# Shaping a minibinder against nucleoside diphosphate kinase

Target, nucleoside diphosphate kinase: MERTFLMIKPDGVQRGLIGEIVSRFERKGLQLSAAKFILINKELAERHYEEHKGKVFYEPLLEFITSGPVFAMVWQGDNVIALTRALIGKTDSVDASPGTIRSDFAVHTNFNLIHGSDSVANAEREIAMYFTPSELVNYEHTIQRWV

Starting minibinder: DREFEREERYALRLVRRSMRRTRSPRKLRILRQALRDAHAIAREKAEAPGAYDDTADLEDLIGYVRWLMAQ

Predicted starting complex, target first:
Amino acid sequence: MERTFLMIKPDGVQRGLIGEIVSRFERKGLQLSAAKFILINKELAERHYEEHKGKVFYEPLLEFITSGPVFAMVWQGDNVIALTRALIGKTDSVDASPGTIRSDFAVHTNFNLIHGSDSVANAEREIAMYFTPSELVNYEHTIQRWV
Amino acid sequence: DREFEREERYALRLVRRSMRRTRSPRKLRILRQALRDAHAIAREKAEAPGAYDDTADLEDLIGYVRWLMAQ
């Protein structure tokens, strides 16, 4: 089963959007496998964004992502990476379709509320960074709530 | 990859517009670097598709440029 890493960033947490965002993924029928509420330390942020070292936004991004707590999550389902990115929506929220997280909740600001992996390889890398294997919960997911 | 191409076009347009609008030599220096970084992300994707969160990387660059221009 395909898995993805999603992370509600400090701005999404401060906006009180954790419940709303989680509800959208649940209503889509995706299965939650792990979640944790954490303050990312500098060492973890440096590992997560190491590919950006030397880019102009690297140091500001590290400062932002460590500035307050985040809500890190693992979700699974068929095509979960594409589905969750579609639910998150475009960065240009002014022109994005209504019904995406960014379109509905990102006011004309610099912040985009949530990170979602955009490939299987990076989802697995990010999952391994934030979660141990024992923190990933394996359980039967049923669709009976639709009957 | 339509999602990446859309975000790439938006990022390049945003950086170039910001370069035209700023009167700050410091911001202009940073925006020139941002333009090079956007091209680097596109090259990285072309060389190793799926090795990195290339679209999410563009999203982070866009967020930074918006923040810079609001200062």

The 71-residue binder met the target with three helices and a loop. Helix 1 lay along target Arg85 and Lys90 to Asp92, while helix 2 covered target Lys55, Val56 and Phe57. The following loop approached target Asp118 and Asn122, and helix 3 reached between these patches toward target Lys9 and Arg102.

All structures and outcomes were computed, not measured: each effect reflects how a structure prediction model rated the interface. Every candidate was built on the current lead and compared with it.

## The binder loop and its flanking helices

The first candidate combined D53Y and D54L. Binder Asp53 had rested against target Ser117, Asp118 and Asn122, and the Asp54 backbone had hydrogen-bonded to target Asp118. The pair underperformed in silico. Tyr53 reached target Glu51 and Arg125, and Leu54 kept the backbone bond, but binder Glu44 lost its salt bridge to target Lys55. The new side chains may have shifted how the binder sat.

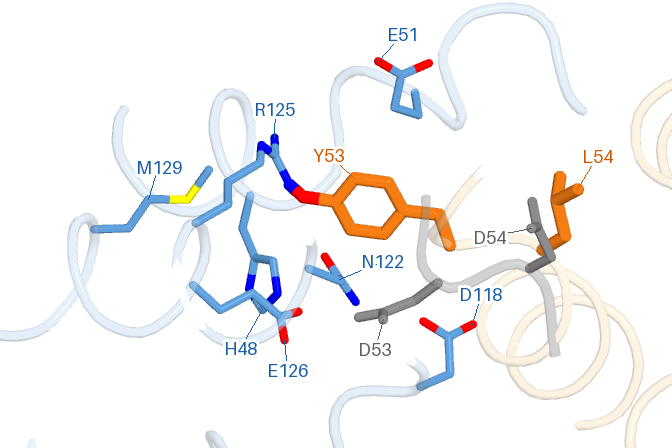
D53Y and D54L near target Glu51, Asp118 and Arg125, with old side chains gray, new ones orange and target residues blue. Each close-up shows one of several predicted models, with close polar atoms joined by dashes; the description keeps to bonds found in a majority of the models.

D53Y was next paired with I41E, which replaced a helix 2 isoleucine lying against target Lys55 and Phe57. This candidate was far less likely to bind, by the model. It could not be placed reliably, leaving no contacts to interpret, though a carboxylate would plausibly suit a phenyl ring poorly.

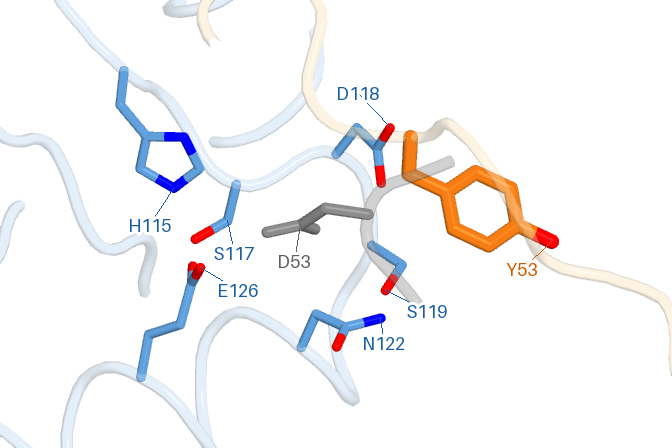
D53Y, superimposed on the earlier pose, near target Ser117, Asp118 and Asn122.

Another candidate carried I41L, E44F and E59R. Binder Ile41 and Glu44 had both met target Lys55, while Glu59 in helix 3 had formed salt bridges with target Arg85 and Arg102. The set was predicted to be severely damaging. No dependable pose emerged; placing an arginine between arginines was a likely, though unisolated, cause.

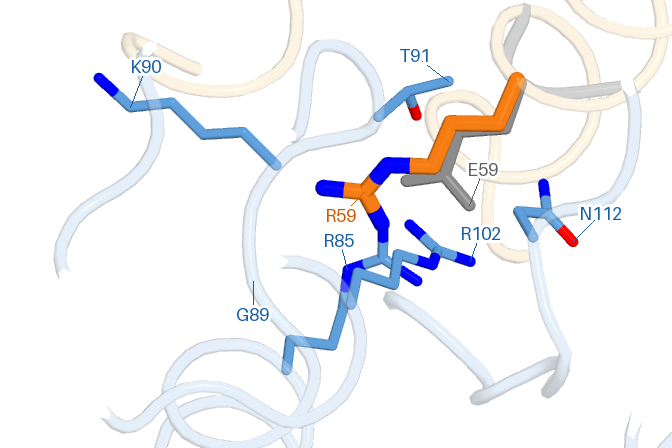
E59R, overlaid on the earlier pose, near target Arg85, Thr91 and Arg102.

Y52E, R66Y and W67Y followed. Binder Tyr52 had touched target Glu51 and Asn122, Arg66 had bonded to the target Thr91 backbone, and Trp67 had leaned on target Asn110. The candidate underperformed badly in silico. Glu52 made no lasting contact, and the new tyrosines met target Asn110 and Phe111. Helix 1 also lost its hold on target Arg85, suggesting a disturbance beyond the edited sites.

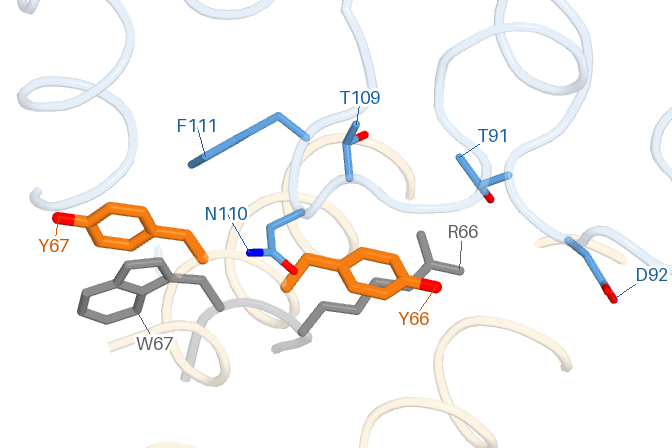
R66Y and W67Y beside target Thr91, Asn110 and Phe111.

D53N and D54W replaced the two binder aspartates beside target Asp118, of which Asp53 also lay near target Glu126. The pair was predicted to be advantageous and replaced the starting design as the current lead. Asn53 kept the packing, Trp54 kept the backbone bond, and binder Tyr52 gained contacts with target Glu50 and Arg125. Removing negative charge while preserving size at position 53 probably suited this acidic patch, although neither replacement was tested alone.

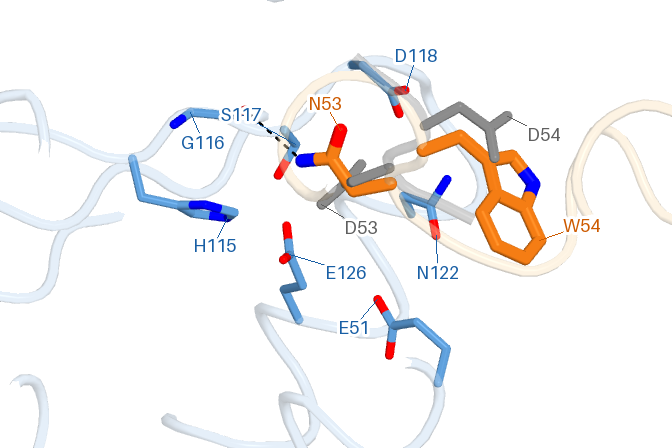
D53N and D54W near target Asp118, Asn122 and Glu126.

## Around the target's Lys55 to Phe57 stretch

G50R changed a binder loop glycine that grazed target Asn122, and L61S changed a helix 3 leucine resting on target Phe57. By the model, binding became much less likely. Arg50 only brushed the target, Ser61 still met Phe57, and binder Tyr52 let go of target Glu50. Lost loop flexibility or thinner nonpolar cover of the ring could have been responsible.

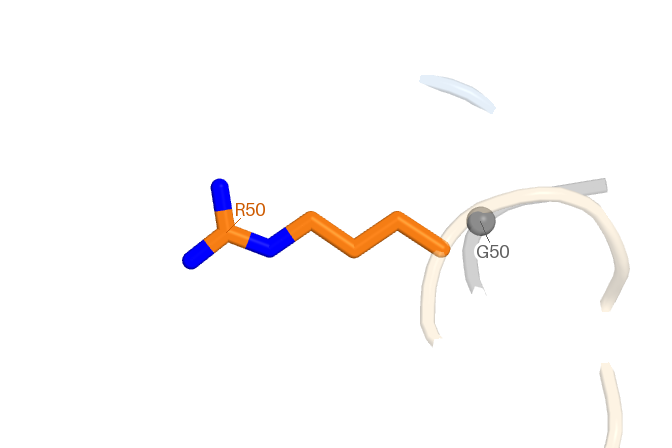
G50R in the binder, with no target residue near enough to draw.

The next candidate joined R13Q to Y64E. Binder Arg13 had paired with target Asp92, and Tyr64 had lain against target Phe57 and Pro60. These replacements were predicted to be highly damaging. The binder's placement became uncertain, perhaps because a salt bridge was removed just as charge arrived on a nonpolar patch.

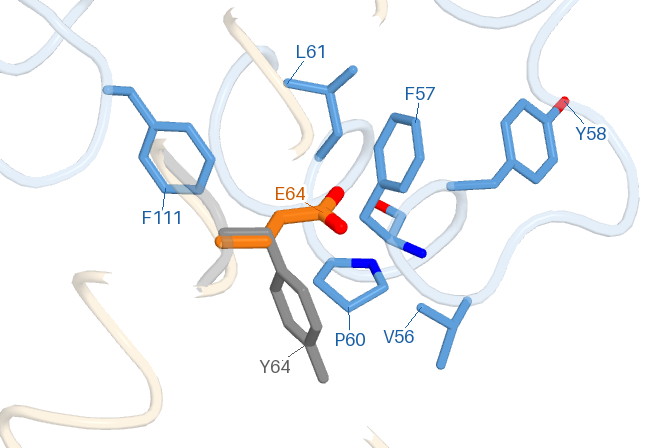
Y64E, superimposed on the earlier pose, near target Phe57, Pro60 and Phe111.

D37L and E44M exchanged two helix 2 acids for nonpolar residues. Binder Asp37 had touched target Lys55 and bonded to the Val56 backbone, while Glu44 had paired with that lysine. The candidate underperformed heavily in silico. Leu37 met target Phe57 and Met44 met Lys55, but binder Ile41 lost contact with both. Nonpolar contact apparently could not substitute for the polar links.

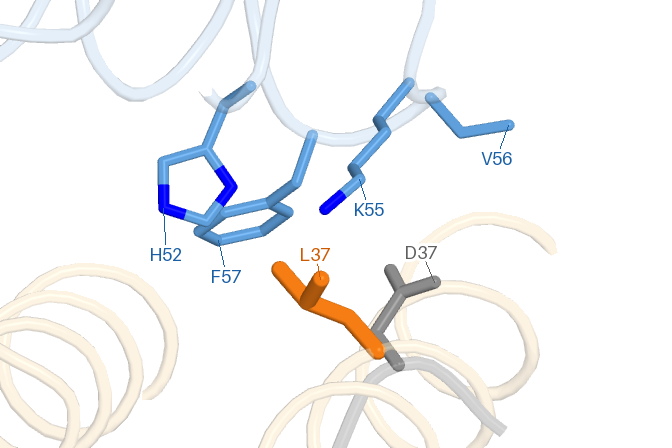
D37L beside target Lys55, Val56 and Phe57.

E7N, Q33K and A40G came together. Binder Glu7 had hydrogen-bonded to target Thr91, Gln33 had touched target Val56, and Ala40 had skimmed target Lys55. The set was predicted to be tolerated, with no clear change, and was not kept. Asn7 hardly reached Thr91 and Gly40 had no stable partner, but Lys33 bonded to the target Gly54 backbone. Gains and losses may have cancelled.

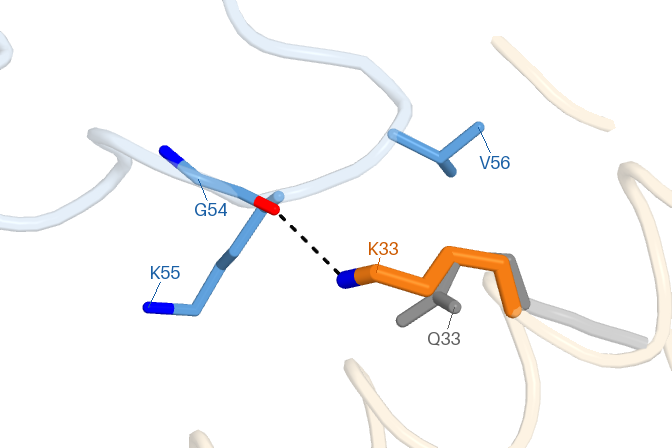
Q33K near target Gly54, Lys55 and Val56.

E44W and W54R replaced the binder glutamate paired with target Lys55 and the tryptophan whose backbone bonded to target Asp118. This candidate was less likely to bind, by the model. Arg54 formed a salt bridge with target Glu51, which Trp44 merely grazed. The new bridge seemingly failed to repay the loss of both old links and of binder Tyr52's bonds to target Glu50 and Asn122.

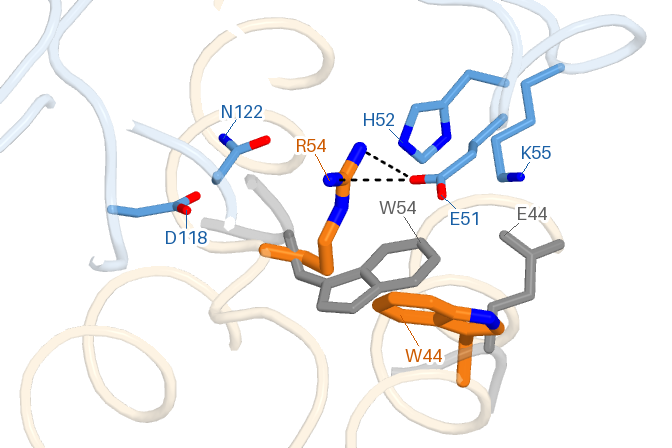
W54R and E44W near target Glu51, Lys55 and Asp118.

A34L and A51K enlarged two binder alanines, one in helix 2 just reaching target Val56, the other in the loop skimming target Asn122 and Arg125. The candidate outperformed the current lead in silico and took its place. Leu34 settled against target Val56 and Phe57, whereas Lys51 remained peripheral. Fuller hydrophobic packing was the more visible explanation, though added positive charge near the acidic patch may also have contributed.

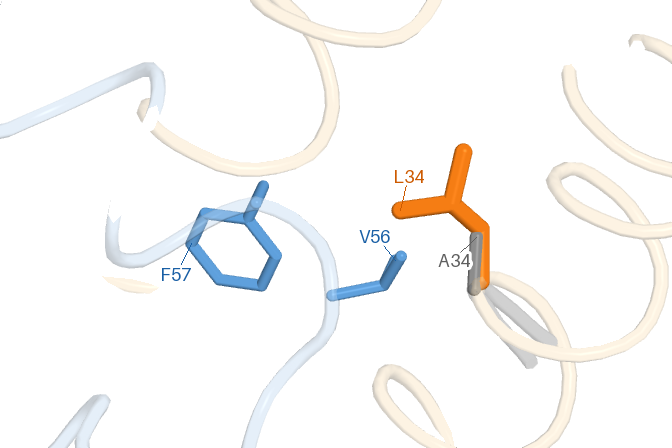
A34L beside target Val56 and Phe57.

## Helix 3 and the neighbouring polar contacts

D57S and R66K both fell in helix 3. Binder Asp57 had bonded to target His52 while sitting near the like-charged Glu51, and Arg66 had bonded to target Thr91 and Asn112. The pair was predicted to be neutral, and the current lead stayed. Ser57 hydrogen-bonded to Glu51, and Lys66 preserved arginine's bonds, suggesting that either long, basic donor could serve.

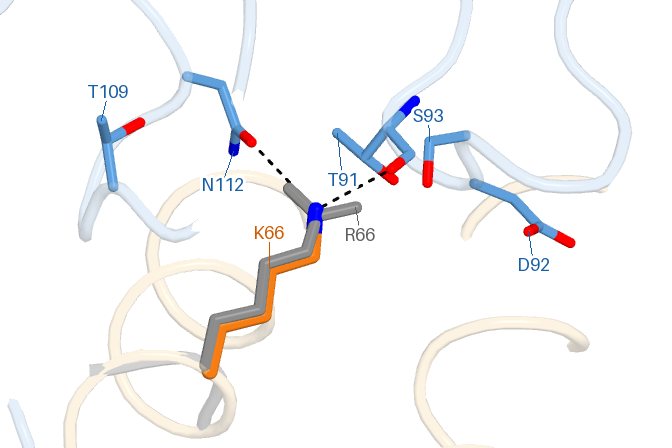
R66K near target Thr91 and Asn112.

R6V, E59I and R66I introduced branched nonpolar side chains. Binder Arg6 had lain against target Lys90, Glu59 had bridged target Arg85 and Arg102, and Arg66 had held target Thr91 and Asn112. Binding became far less likely, by the model, and no trustworthy pose was found. Isoleucine can supply neither salt bridges nor side-chain hydrogen bonds, which probably outweighed any relief of repulsion at Lys90.

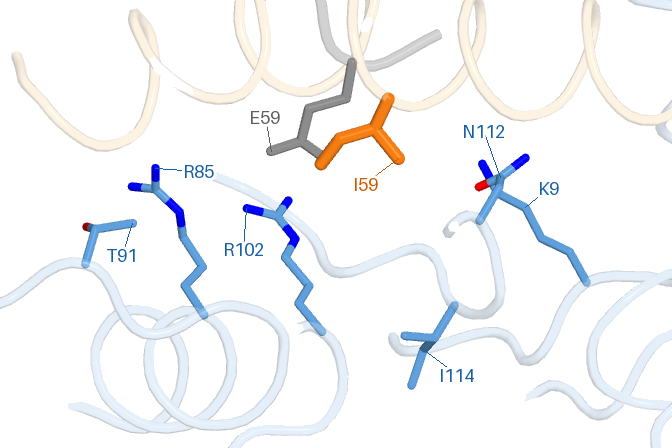
E59I, overlaid on the earlier pose, near target Lys9, Arg85 and Arg102.

Another candidate combined N53T, I62N and Y64I. Binder Asn53 had bonded to target Asp118 and Glu126, Ile62 had touched target Thr91, and Tyr64 had covered target Phe57 and Pro60. It underperformed in silico. Thr53 lacked those bonds but made a backbone bond to target Asn122, Asn62 still met Thr91, and Ile64 added target Leu61 and Phe111. The contacts did not clearly explain the decline.

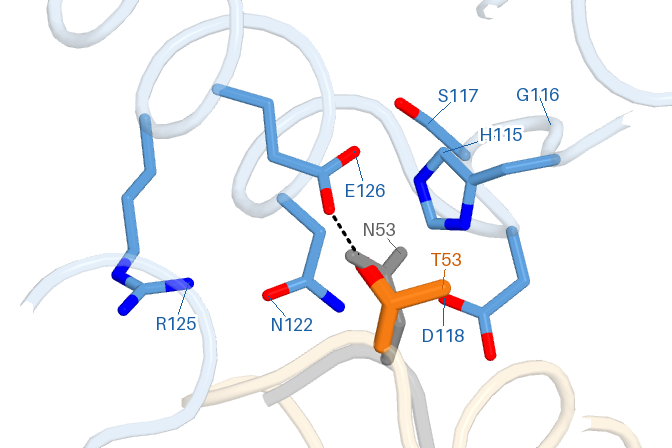
N53T near target His115, Asp118, Asn122 and Glu126.

R21Q, D57G and A70R were then tried. Binder Arg21 in helix 1 and Ala70 in helix 3 had no regular target partners, while Asp57 had pressed against target Glu51 and His52. The set was predicted to be advantageous and became the current lead. Gln21 stayed out of contact, Arg70 brushed target Thr109, and Gly57 lightly touched target His52 and Phe57, both of which binder Ile41 now packed against. Removing the aspartate may have eased repulsion and made room. Charge alone seemed an incomplete explanation, since the Ser57 candidate had shown no gain.

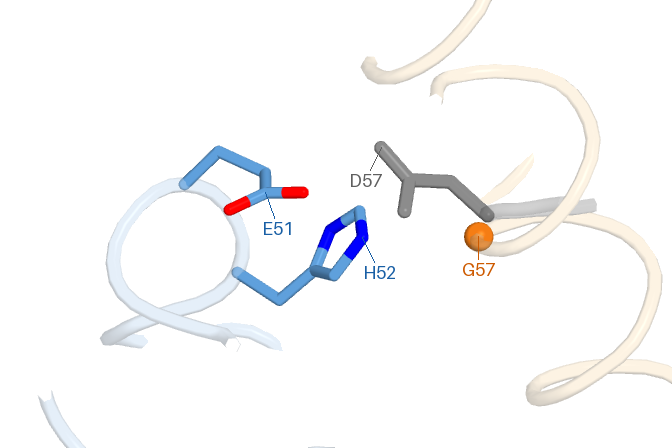
D57G beside target Glu51 and His52.

E3F was paired with N53T. Binder Glu3 had formed a salt bridge with target Arg85, and Asn53 in this lead had bonded to target Gly116 and Asn122. The pair was predicted to be strongly damaging. Phe3 found no stable partner, and binder Glu7 and Tyr10 lost contacts with target Thr91, although Thr53 bonded to target Glu126. Helix 1 may have lost an anchor, but threonine could have shared the blame, having appeared only in underperforming candidates.

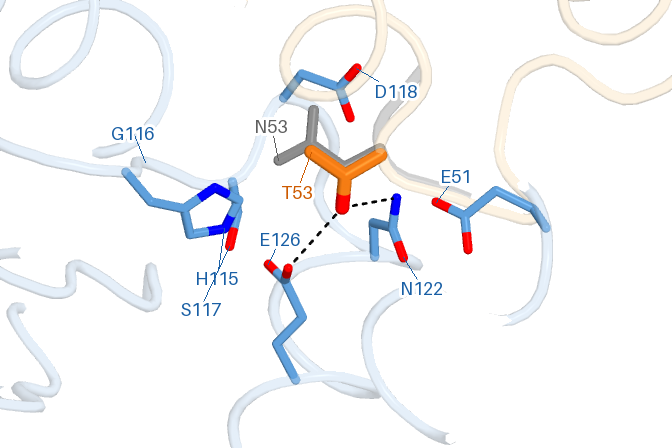
N53T near target Gly116, Asp118, Asn122 and Glu126.

## The whole interface

The best design overall carried R21Q, A34L, A51K, D53N, D54W, D57G and A70R, and far outperformed the start in silico.

Its sequence: DREFEREERYALRLVRRSMRQTRSPRKLRILRQLLRDAHAIAREKAEAPGKYNWTAGLEDLIGYVRWLMRQ

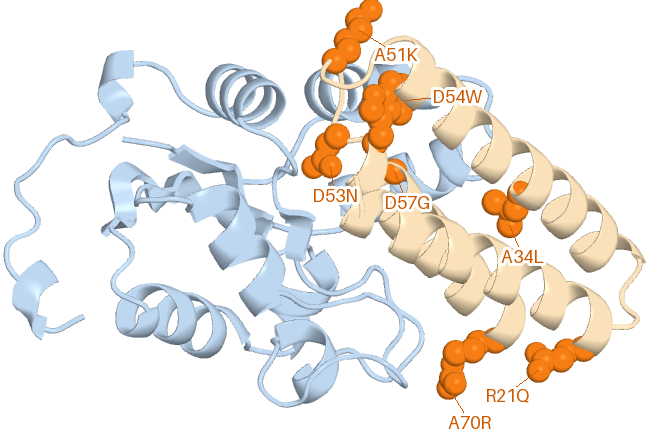
The final complex, with the target pale blue, the binder pale orange and side chains differing from the start as orange spheres.

Because replacements always came in groups, the preferences of single positions remained inferences. The predictions favored binder acids facing the target's basic residues: Glu3 and Glu59 at Arg85, Glu59 also at Arg102, and Glu44 at Lys55. Binder Asp60 paired with target Lys9 but was never varied. They also favored hydrogen bonds to the target backbone from Asp37 and from arginine or lysine at binder position 66.

Around target Val56, Phe57 and Pro60, the preferred cover was nonpolar or aromatic, supplied by binder Leu34, Ile41, Leu61 and Tyr64. Near target Glu51, Asp118 and Glu126, the model preferred uncharged binder residues: Tyr52, Asn53, Trp54 and a minimal Gly57.

The predictions disfavored combinations that put acids on the nonpolar patch, reversed the charge of binder Glu59, placed tyrosine or threonine at binder position 53, or traded salt bridges for hydrophobic bulk.